Client: The target is a bacterial DUF86 domain-containing protein.

Target sequence: MPPELGDRDRALVLDMILAAEDALGFVAGFDVKTFAGSKLHQNAATIRSIEVVGEAAGRLSPECRQAHDDVQWSEIIGMRHRLIHGYDKVSLDLVWQVLQEDLPDLLQALRRIHIA

Starting minibinder sequence: PATEEELDRILSPEEKEELDELIDRLMAEYFRRRAAGASAEELARLLAQAEAEVDGFIDRHRRRYYARHA

Predicted complex (target, then binder):
């Protein structure tokens, strides 16, 4: 049984859940064509939400990350870094894949972590 | 709605930065109001207003660009 989350880690996991829910909500019902045509939703979903998720993931205790190693923490943290530094050249296809596949999977995992 | 290719054409690098700053300010206000307890209805209005401001910025630059190249 993994150790219980400390108060700080629990707060960070909640921040990640809320940010992921925001990102998914901003693009709900979109297809990739609609997403590519909306600069507001691209920036809102990509910079704001993925940045918040990646920063919170980086601040989680090593113990929390190790206890939940089914989550690709280093990948999540590295995505924020790439998106921040290459924003004007960001691949919209990569961002879209994160929103459609990786982020929903992460959200489900975070919810399991938060409940436990 | 403007494609990324059109935005690259009608906006200078400086104007793209202005657009990014506008979006950053609008979303900062959205999240500030959410943290202060704004209702879902108020947040929806803020987002719709933010979309309109971004569209207005793009429309003004599009009109300028095509007027110069008419």
């Amino acid at each position: 049984m993994p150790p219980e989350l400390g108060d700080r880690d629990r707060a960070l996991v909640l921040d990640m859940i809320l940010a992921a829910e925001d990102a998914l909500g901003f693009v709900a019902g979109f297809d990739v064509k609609t997403f590519a045509g909306s600069k507001l939703h691209q920036n809102a979903a990509t910079i704001r939400s993925i940045e918040v998720v990646g920063e919170a993931a980086g601040r989680l205790s090593p113990e929390c990350r190790q206890a939940h190693d089914d989550v690709q923490w280093s990948e999540i943290i590295g995505m924020r870094h790439r998106l921040i530094h290459g924003y004007d050249k960001v691949s919209l296809d990569l961002v879209w894949q994160v929103l459609q596949e990786d982020l929903p999977d992460l959200l489900q995992a975070l919810r399991r972590i938060h409940i436990a | 709605p403007a494609t990324e290719e059109e935005l690259d054409r009608i906006l200078s690098p400086e104007e793209k930065e202005e657009l990014d700053e506008l979006i950053d300010r609008l979303m900062a206000e959205y999240f500030r109001r959410r943290a202060a307890g704004a209702s879902a209805e108020e947040l929806a209005r803020l987002l719709a207003q933010a979309e309109a401001e971004v569209d207005g910025f793009i429309d003004r630059h599009r009109r300028r660009y095509y007027a110069r190249h008419a």

Consultant: Every structure and outcome here is a computed prediction, plausible but not verified by measurement.

Client: In the binder's third helix, A50 grazes target L40, while D59 has no steady partner. Can you tell me whether A50S+D59E damages the interface?

Consultant: No, binding likely holds. S50 rests more fully against target L40, and E59 still makes no lasting contact. Both are modest changes, and the extra touch seems too small to matter. The starting design remains the baseline.

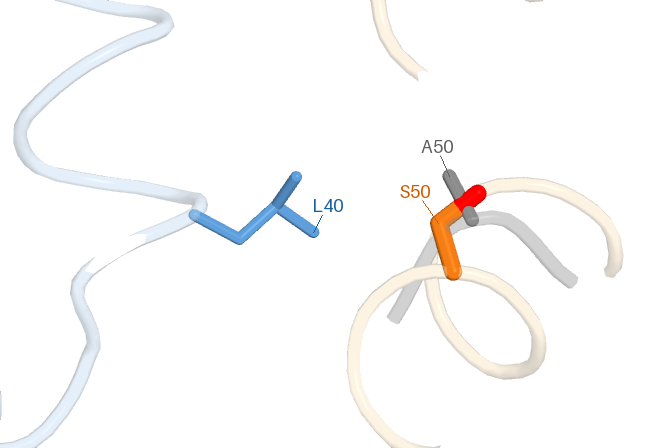
A50S beside target L40, with the old side chain in gray, the new one in orange and the target's residue in blue. Only one of the repeated predictions is pictured each time, with dashes for its possible hydrogen bonds; the text goes by what most predictions agree on, which may be fewer bonds.

Client: Binder A2, in the opening loop, brushes target A36 and G37, and D20, in helix 2, brushes target K39 and N43. What happens to binding if we go with A2T+D20T?

Consultant: Nothing really; the prediction is roughly unchanged. Neither threonine keeps a steady contact, which suggests those light touches contribute little here or are easily compensated. Neither mutation is kept.

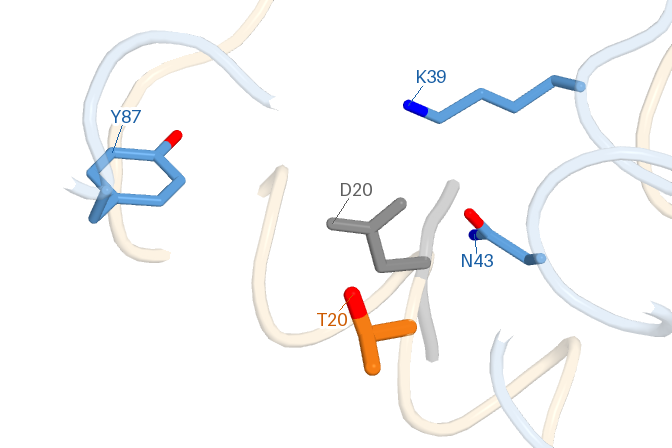
D20T with target K39, N43 and Y87.

Client: If A2V alone were made, at that same alanine near target A36 and G37, would binding suffer?

Consultant: No, it is expected to hold steady. V2 finds no regular partner. Elsewhere, binder L47 gains contact with target L40, while binder R34 comes close to target R48, another positive charge. Those effects may offset each other, and the baseline stays.

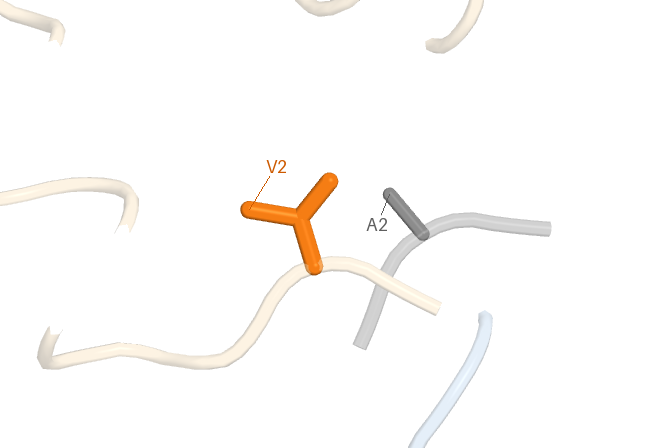
A2V, with no target residue near enough to be drawn.

Client: F31, in the binder's second helix, lies against target F26 and R48. What happens to binding in the F31R mutant?

Consultant: It likely stays put, although the mutant's placement on the target is uncertain, so contacts can't explain why. Arginine's long chain and flat end might partly stand in for the ring. We keep F31.

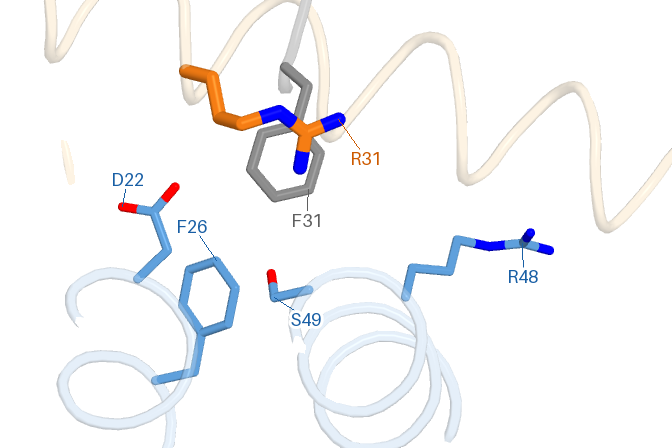
F31R among target D22, F26, R48 and S49.

Client: Binder M27, a turn earlier, touches target F26, L40 and A44. Does M27E show enhanced affinity over the baseline?

Consultant: No, predicted affinity is diminished, and no reliable bound arrangement emerges. Those three target residues form a nonpolar patch, where glutamate would probably shed water without gaining a good partner for its charge. The mutation is dropped.

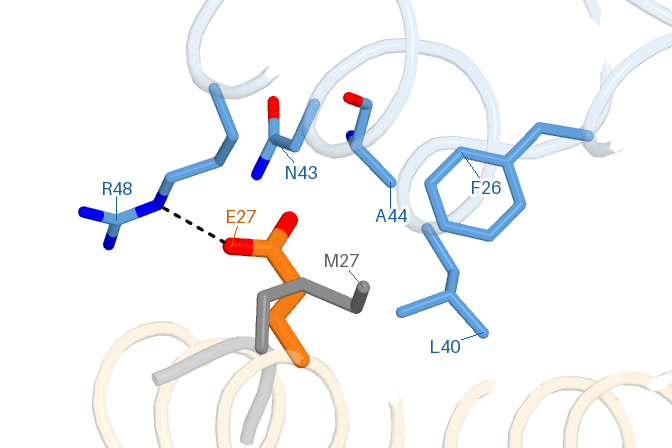
M27E with target F26, L40, N43, A44 and R48.

Client: Back at binder F31, the ring against target F26 and R48, could you say whether F31Q damages the interface?

Consultant: Yes, binding likely suffers, so F31 stays. The mutant can't be placed with confidence. Since arginine is tolerated, losing the aromatic ring can't be the whole explanation; perhaps the smaller glutamine covers less of the target than either phenylalanine or arginine.

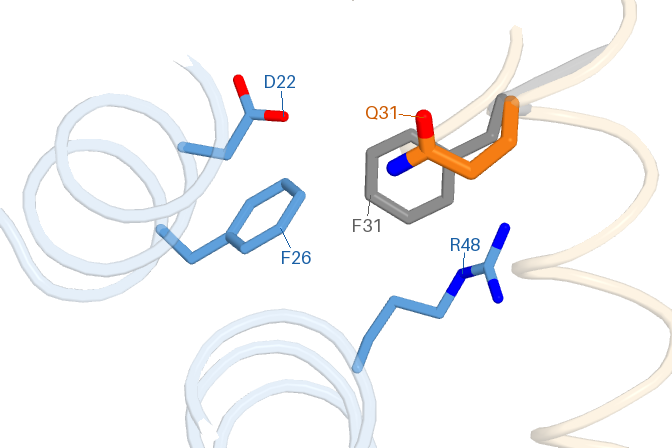
F31Q laid onto the earlier design's pose, with target D22, F26 and R48.

Client: E4, in the binder's first helix, has no steady contact with the target. What happens if we go with E4L?

Consultant: Predicted binding gets weaker, and the docking becomes uncertain. No lost contact accounts for that. The position may simply prefer a polar side chain, as is common near the start of a helix. The baseline stands.

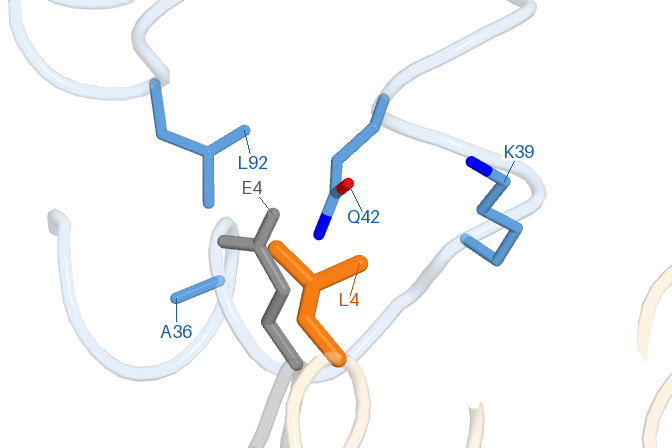
E4L near target A36, K39, Q42 and L92.

Client: Binder D20 only just reaches target K39 and N43. If D20L were made, would binding suffer?

Consultant: Yes, it is predicted to suffer, and we leave it out. There is no dependable pose to inspect. Threonine is tolerated here in A2T+D20T, so the charge doesn't look essential; a purely greasy side chain may just be a poor neighbor for lysine and asparagine.

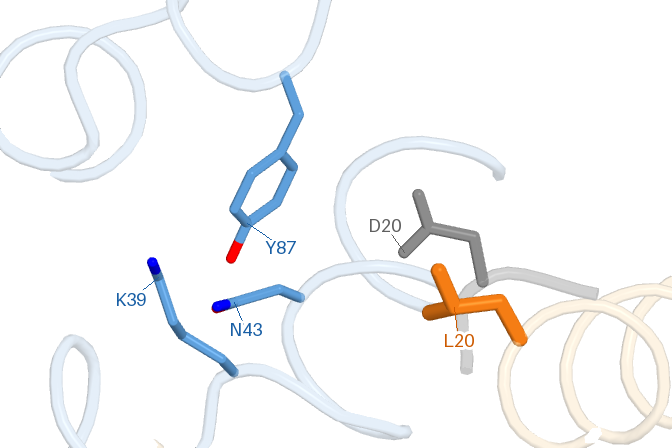
D20L beside target K39, N43 and Y87.

Client: Binder I23, in helix 2, sits against target K39, L40 and N43, and binder L47, in helix 3, against target F26. What happens to binding in I23K+L47F?

Consultant: It likely goes down, with no clear bound position. Lysine would bring a positive charge near target K39, and phenylalanine could crowd target F26. Either or both may be responsible, and neither is carried forward.

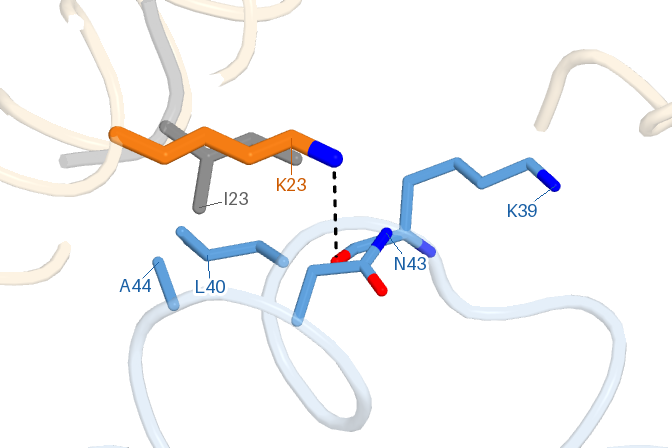
I23K with target K39, L40, N43 and A44.

Client: At the binder's tip, P1 lightly touches target G37, while E4 has no regular partner. Does P1M+E4N show enhanced affinity over the baseline?

Consultant: Yes, modelled affinity is enhanced, and this becomes the baseline. M1 lies against target T34 and G37, and N4 skims target K39, Q42 and L92. Binder A2 also gains a backbone-to-backbone hydrogen bond with target G37. The pair seems to help seat the N-terminus, though this mutant alone can't divide the credit.

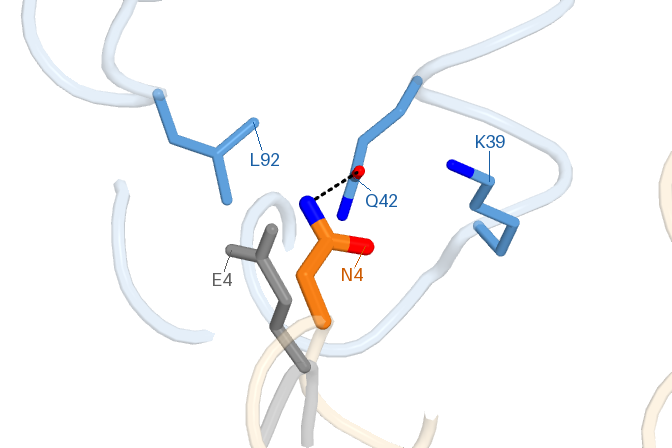
E4N with target K39, Q42 and L92.

Client: Binder Y30, in helix 2, leans on target F26. Would you be able to tell me whether Y30W damages the interface?

Consultant: No, it likely benefits binding. W30 meets the same target residue, and its larger double ring presumably covers that phenylalanine better. Y30W joins P1M+E4N in the baseline.

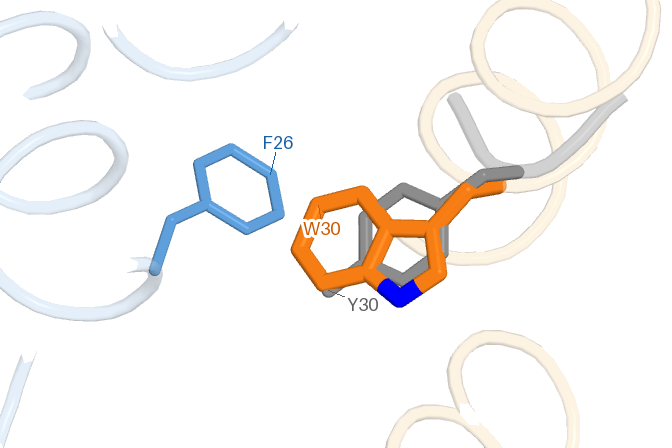
Y30W beside target F26.

Client: Binder I23 still rests on target K39, L40 and N43. What happens to binding if we go with I23Q?

Consultant: It gets much weaker in the prediction. Q23 keeps target L40 and N43 but loses K39, and binder A2 loses its backbone bond to target G37. New hydrogen bonds, from binder N4 to target K39 and binder E51 to target S38, don't make up for it. A polar amide probably replaces isoleucine's hydrophobic packing poorly, so I23 stays.

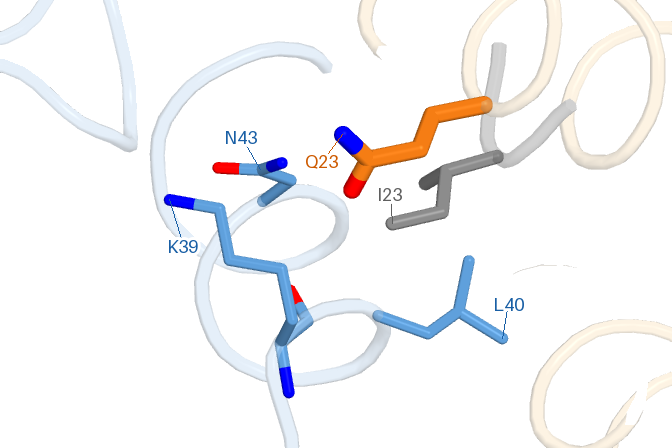
I23Q with target K39, L40 and N43.

Client: In this baseline, binder M1 touches target G37 and S38, and I23 has those same three partners. If M1P+I23A were made, would binding suffer?

Consultant: Yes, binding would be expected to suffer. P1 retains only target G37, and A23 only target N43. Binder L19 picks up target K39 and binder A50 picks up target L40, apparently without compensating. Alanine may be too short to fill the space, but the two mutations aren't separated here. Both are dropped.

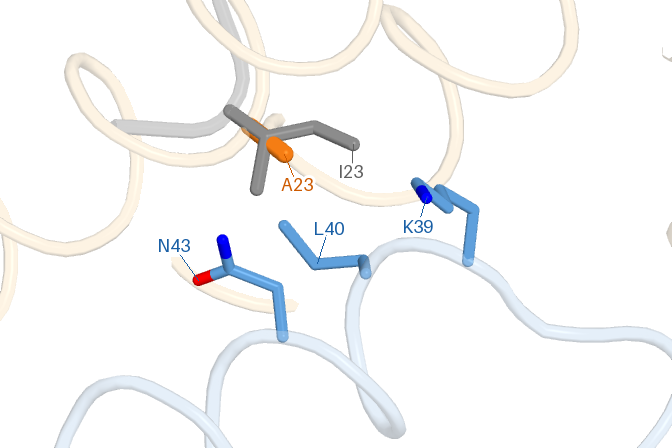
I23A beside target K39, L40 and N43.

Client: Binder M27 sits on the patch of target F26, L40 and A44. What happens to binding in the M27L mutant?

Consultant: It likely goes up, and M27L enters the baseline. L27 keeps target L40 and A44, gives up F26, and adds N43 and R48. Unlike glutamate, leucine preserves the nonpolar character, and its branched, less flexible shape may fit this spot more snugly than methionine.

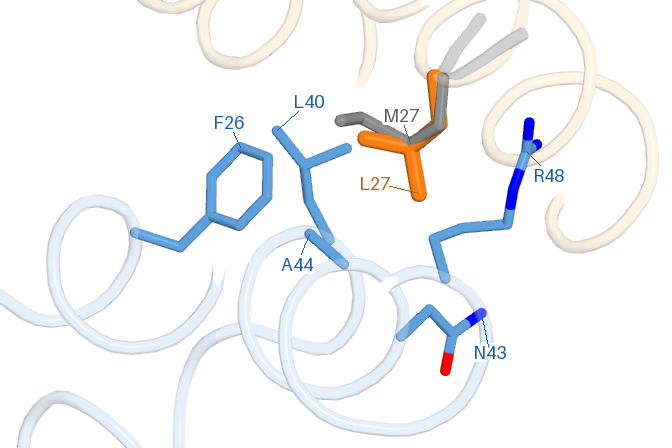
M27L among target F26, L40, N43, A44 and R48.

Client: Binder M1 now contacts target T34 and G37. Does M1P on its own show enhanced affinity over the baseline?

Consultant: No, computed affinity is comparable, so M1 stays. P1 just grazes target G37, implying that methionine's packing adds little. That points toward E4N for the gain in P1M+E4N, and toward I23A for the loss in M1P+I23A, although the baseline has changed since those mutants.

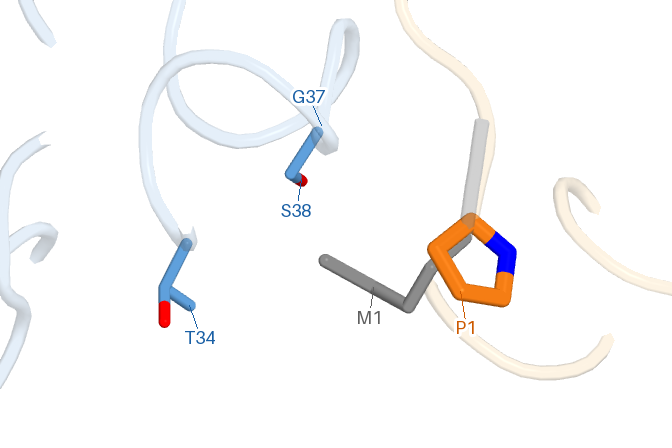
M1P with target T34, G37 and S38.

Client: Binder D20 now forms a salt bridge with target K39, and binder W30 lies against target D22 and F26. Can you tell me whether D20L+W30S damages the interface?

Consultant: Yes, binding likely suffers badly, and the mutant has no trustworthy pose. Leucine can't form the salt bridge, and serine offers little of tryptophan's surface. D20L alone is unfavorable on the starting design, so both may contribute, but the share due to W30S is unknown. We keep neither.

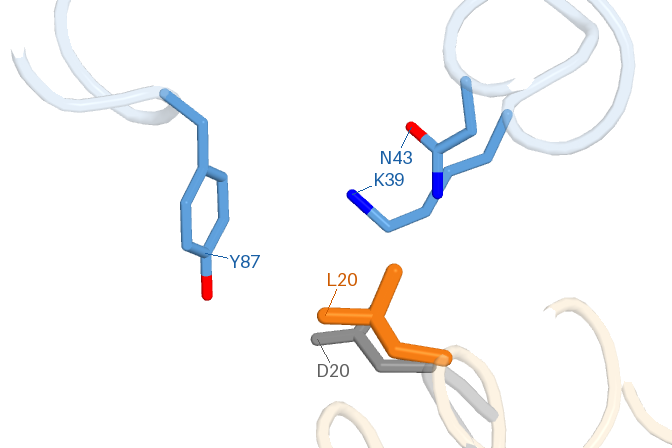
D20L laid onto the earlier design's pose, with target K39, N43 and Y87.

Client: Binder L27 nestles among target L40, N43, A44 and R48. What happens if we go with L27H?

Consultant: Predicted binding gets far weaker, and where the binder sits becomes unclear. Histidine's rigid, polar ring probably suits the nonpolar surface of target L40 and A44 poorly. That agrees with glutamate faring worse here than methionine, and leucine better. L27 stays.

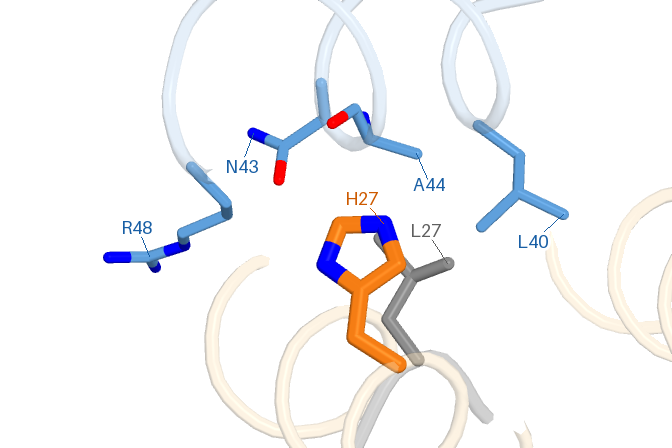
L27H with target L40, N43, A44 and R48.

Client: If I23Y were made, replacing the binder isoleucine that meets target K39, L40 and N43, would binding suffer?

Consultant: Yes, it is predicted to suffer greatly, so I23 remains. Without a reliable pose the reason is tentative, but tyrosine may be too bulky. Together with the glutamine, lysine and alanine mutants, this suggests a site suited to a medium-sized hydrophobic side chain.

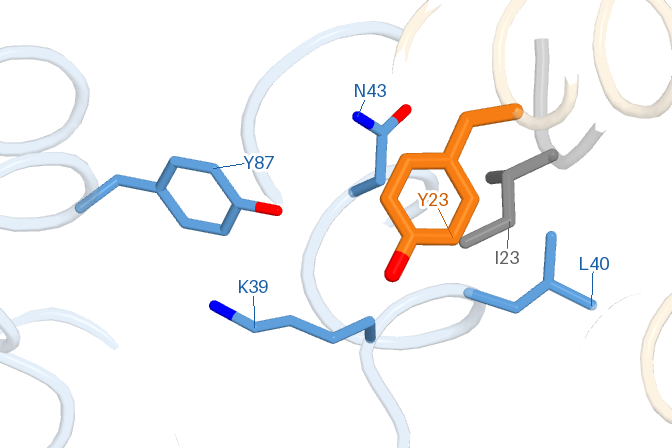
I23Y with target K39, L40, N43 and Y87.

Client: Which design comes out best overall?

Consultant: The one carrying P1M+E4N+Y30W+M27L. It is predicted to bind far better than the starting design, and its interface is modelled with confidence.

Final sequence: MATNEELDRILSPEEKEELDELIDRLLAEWFRRRAAGASAEELARLLAQAEAEVDGFIDRHRRRYYARHA

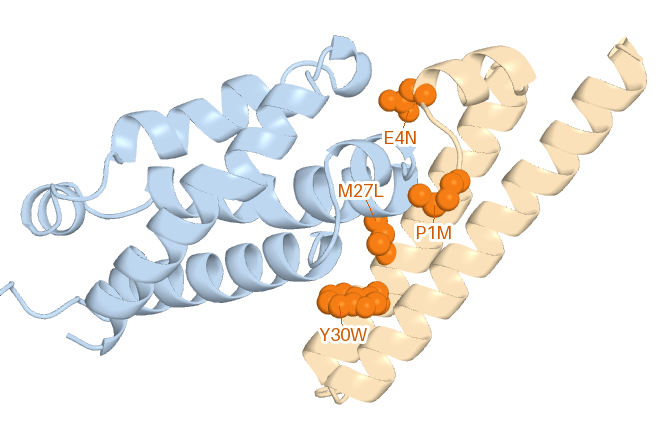
The whole final complex, with the target in pale blue, the binder in pale orange and the side chains that differ from the start as orange spheres.

Client: So what does this target want from a binder?

Consultant: The predictions favor a hydrophobic face on binder helix 2, laid across target F26, L40 and A44. Position 23 does best with isoleucine and position 27 with leucine. Tryptophan is favored over tyrosine at 30, against target F26. Position 31 seems to need a large side chain: phenylalanine serves, arginine is comparable but uncertainly placed, and glutamine falls short.

Polar contacts border that core. Binder D20 and R34 form salt bridges with target K39 and D22, respectively. From helix 3, binder E51 hydrogen-bonds to target H41, while binder L47 adds packing on target F26. No mutant isolates R34, L47 or E51, so their value is inferred from the modelled structure. At the N-terminus, the favored arrangement has asparagine at 4 and the backbone of A2 bonded to target G37, with either methionine or proline at 1.

The predictions argue against polar or charged residues at binder positions 23 and 27, very small or bulky ones at 23, and leucine at 4 or 20. Shrinking W30 is probably also best avoided, though that evidence comes only from a double mutant.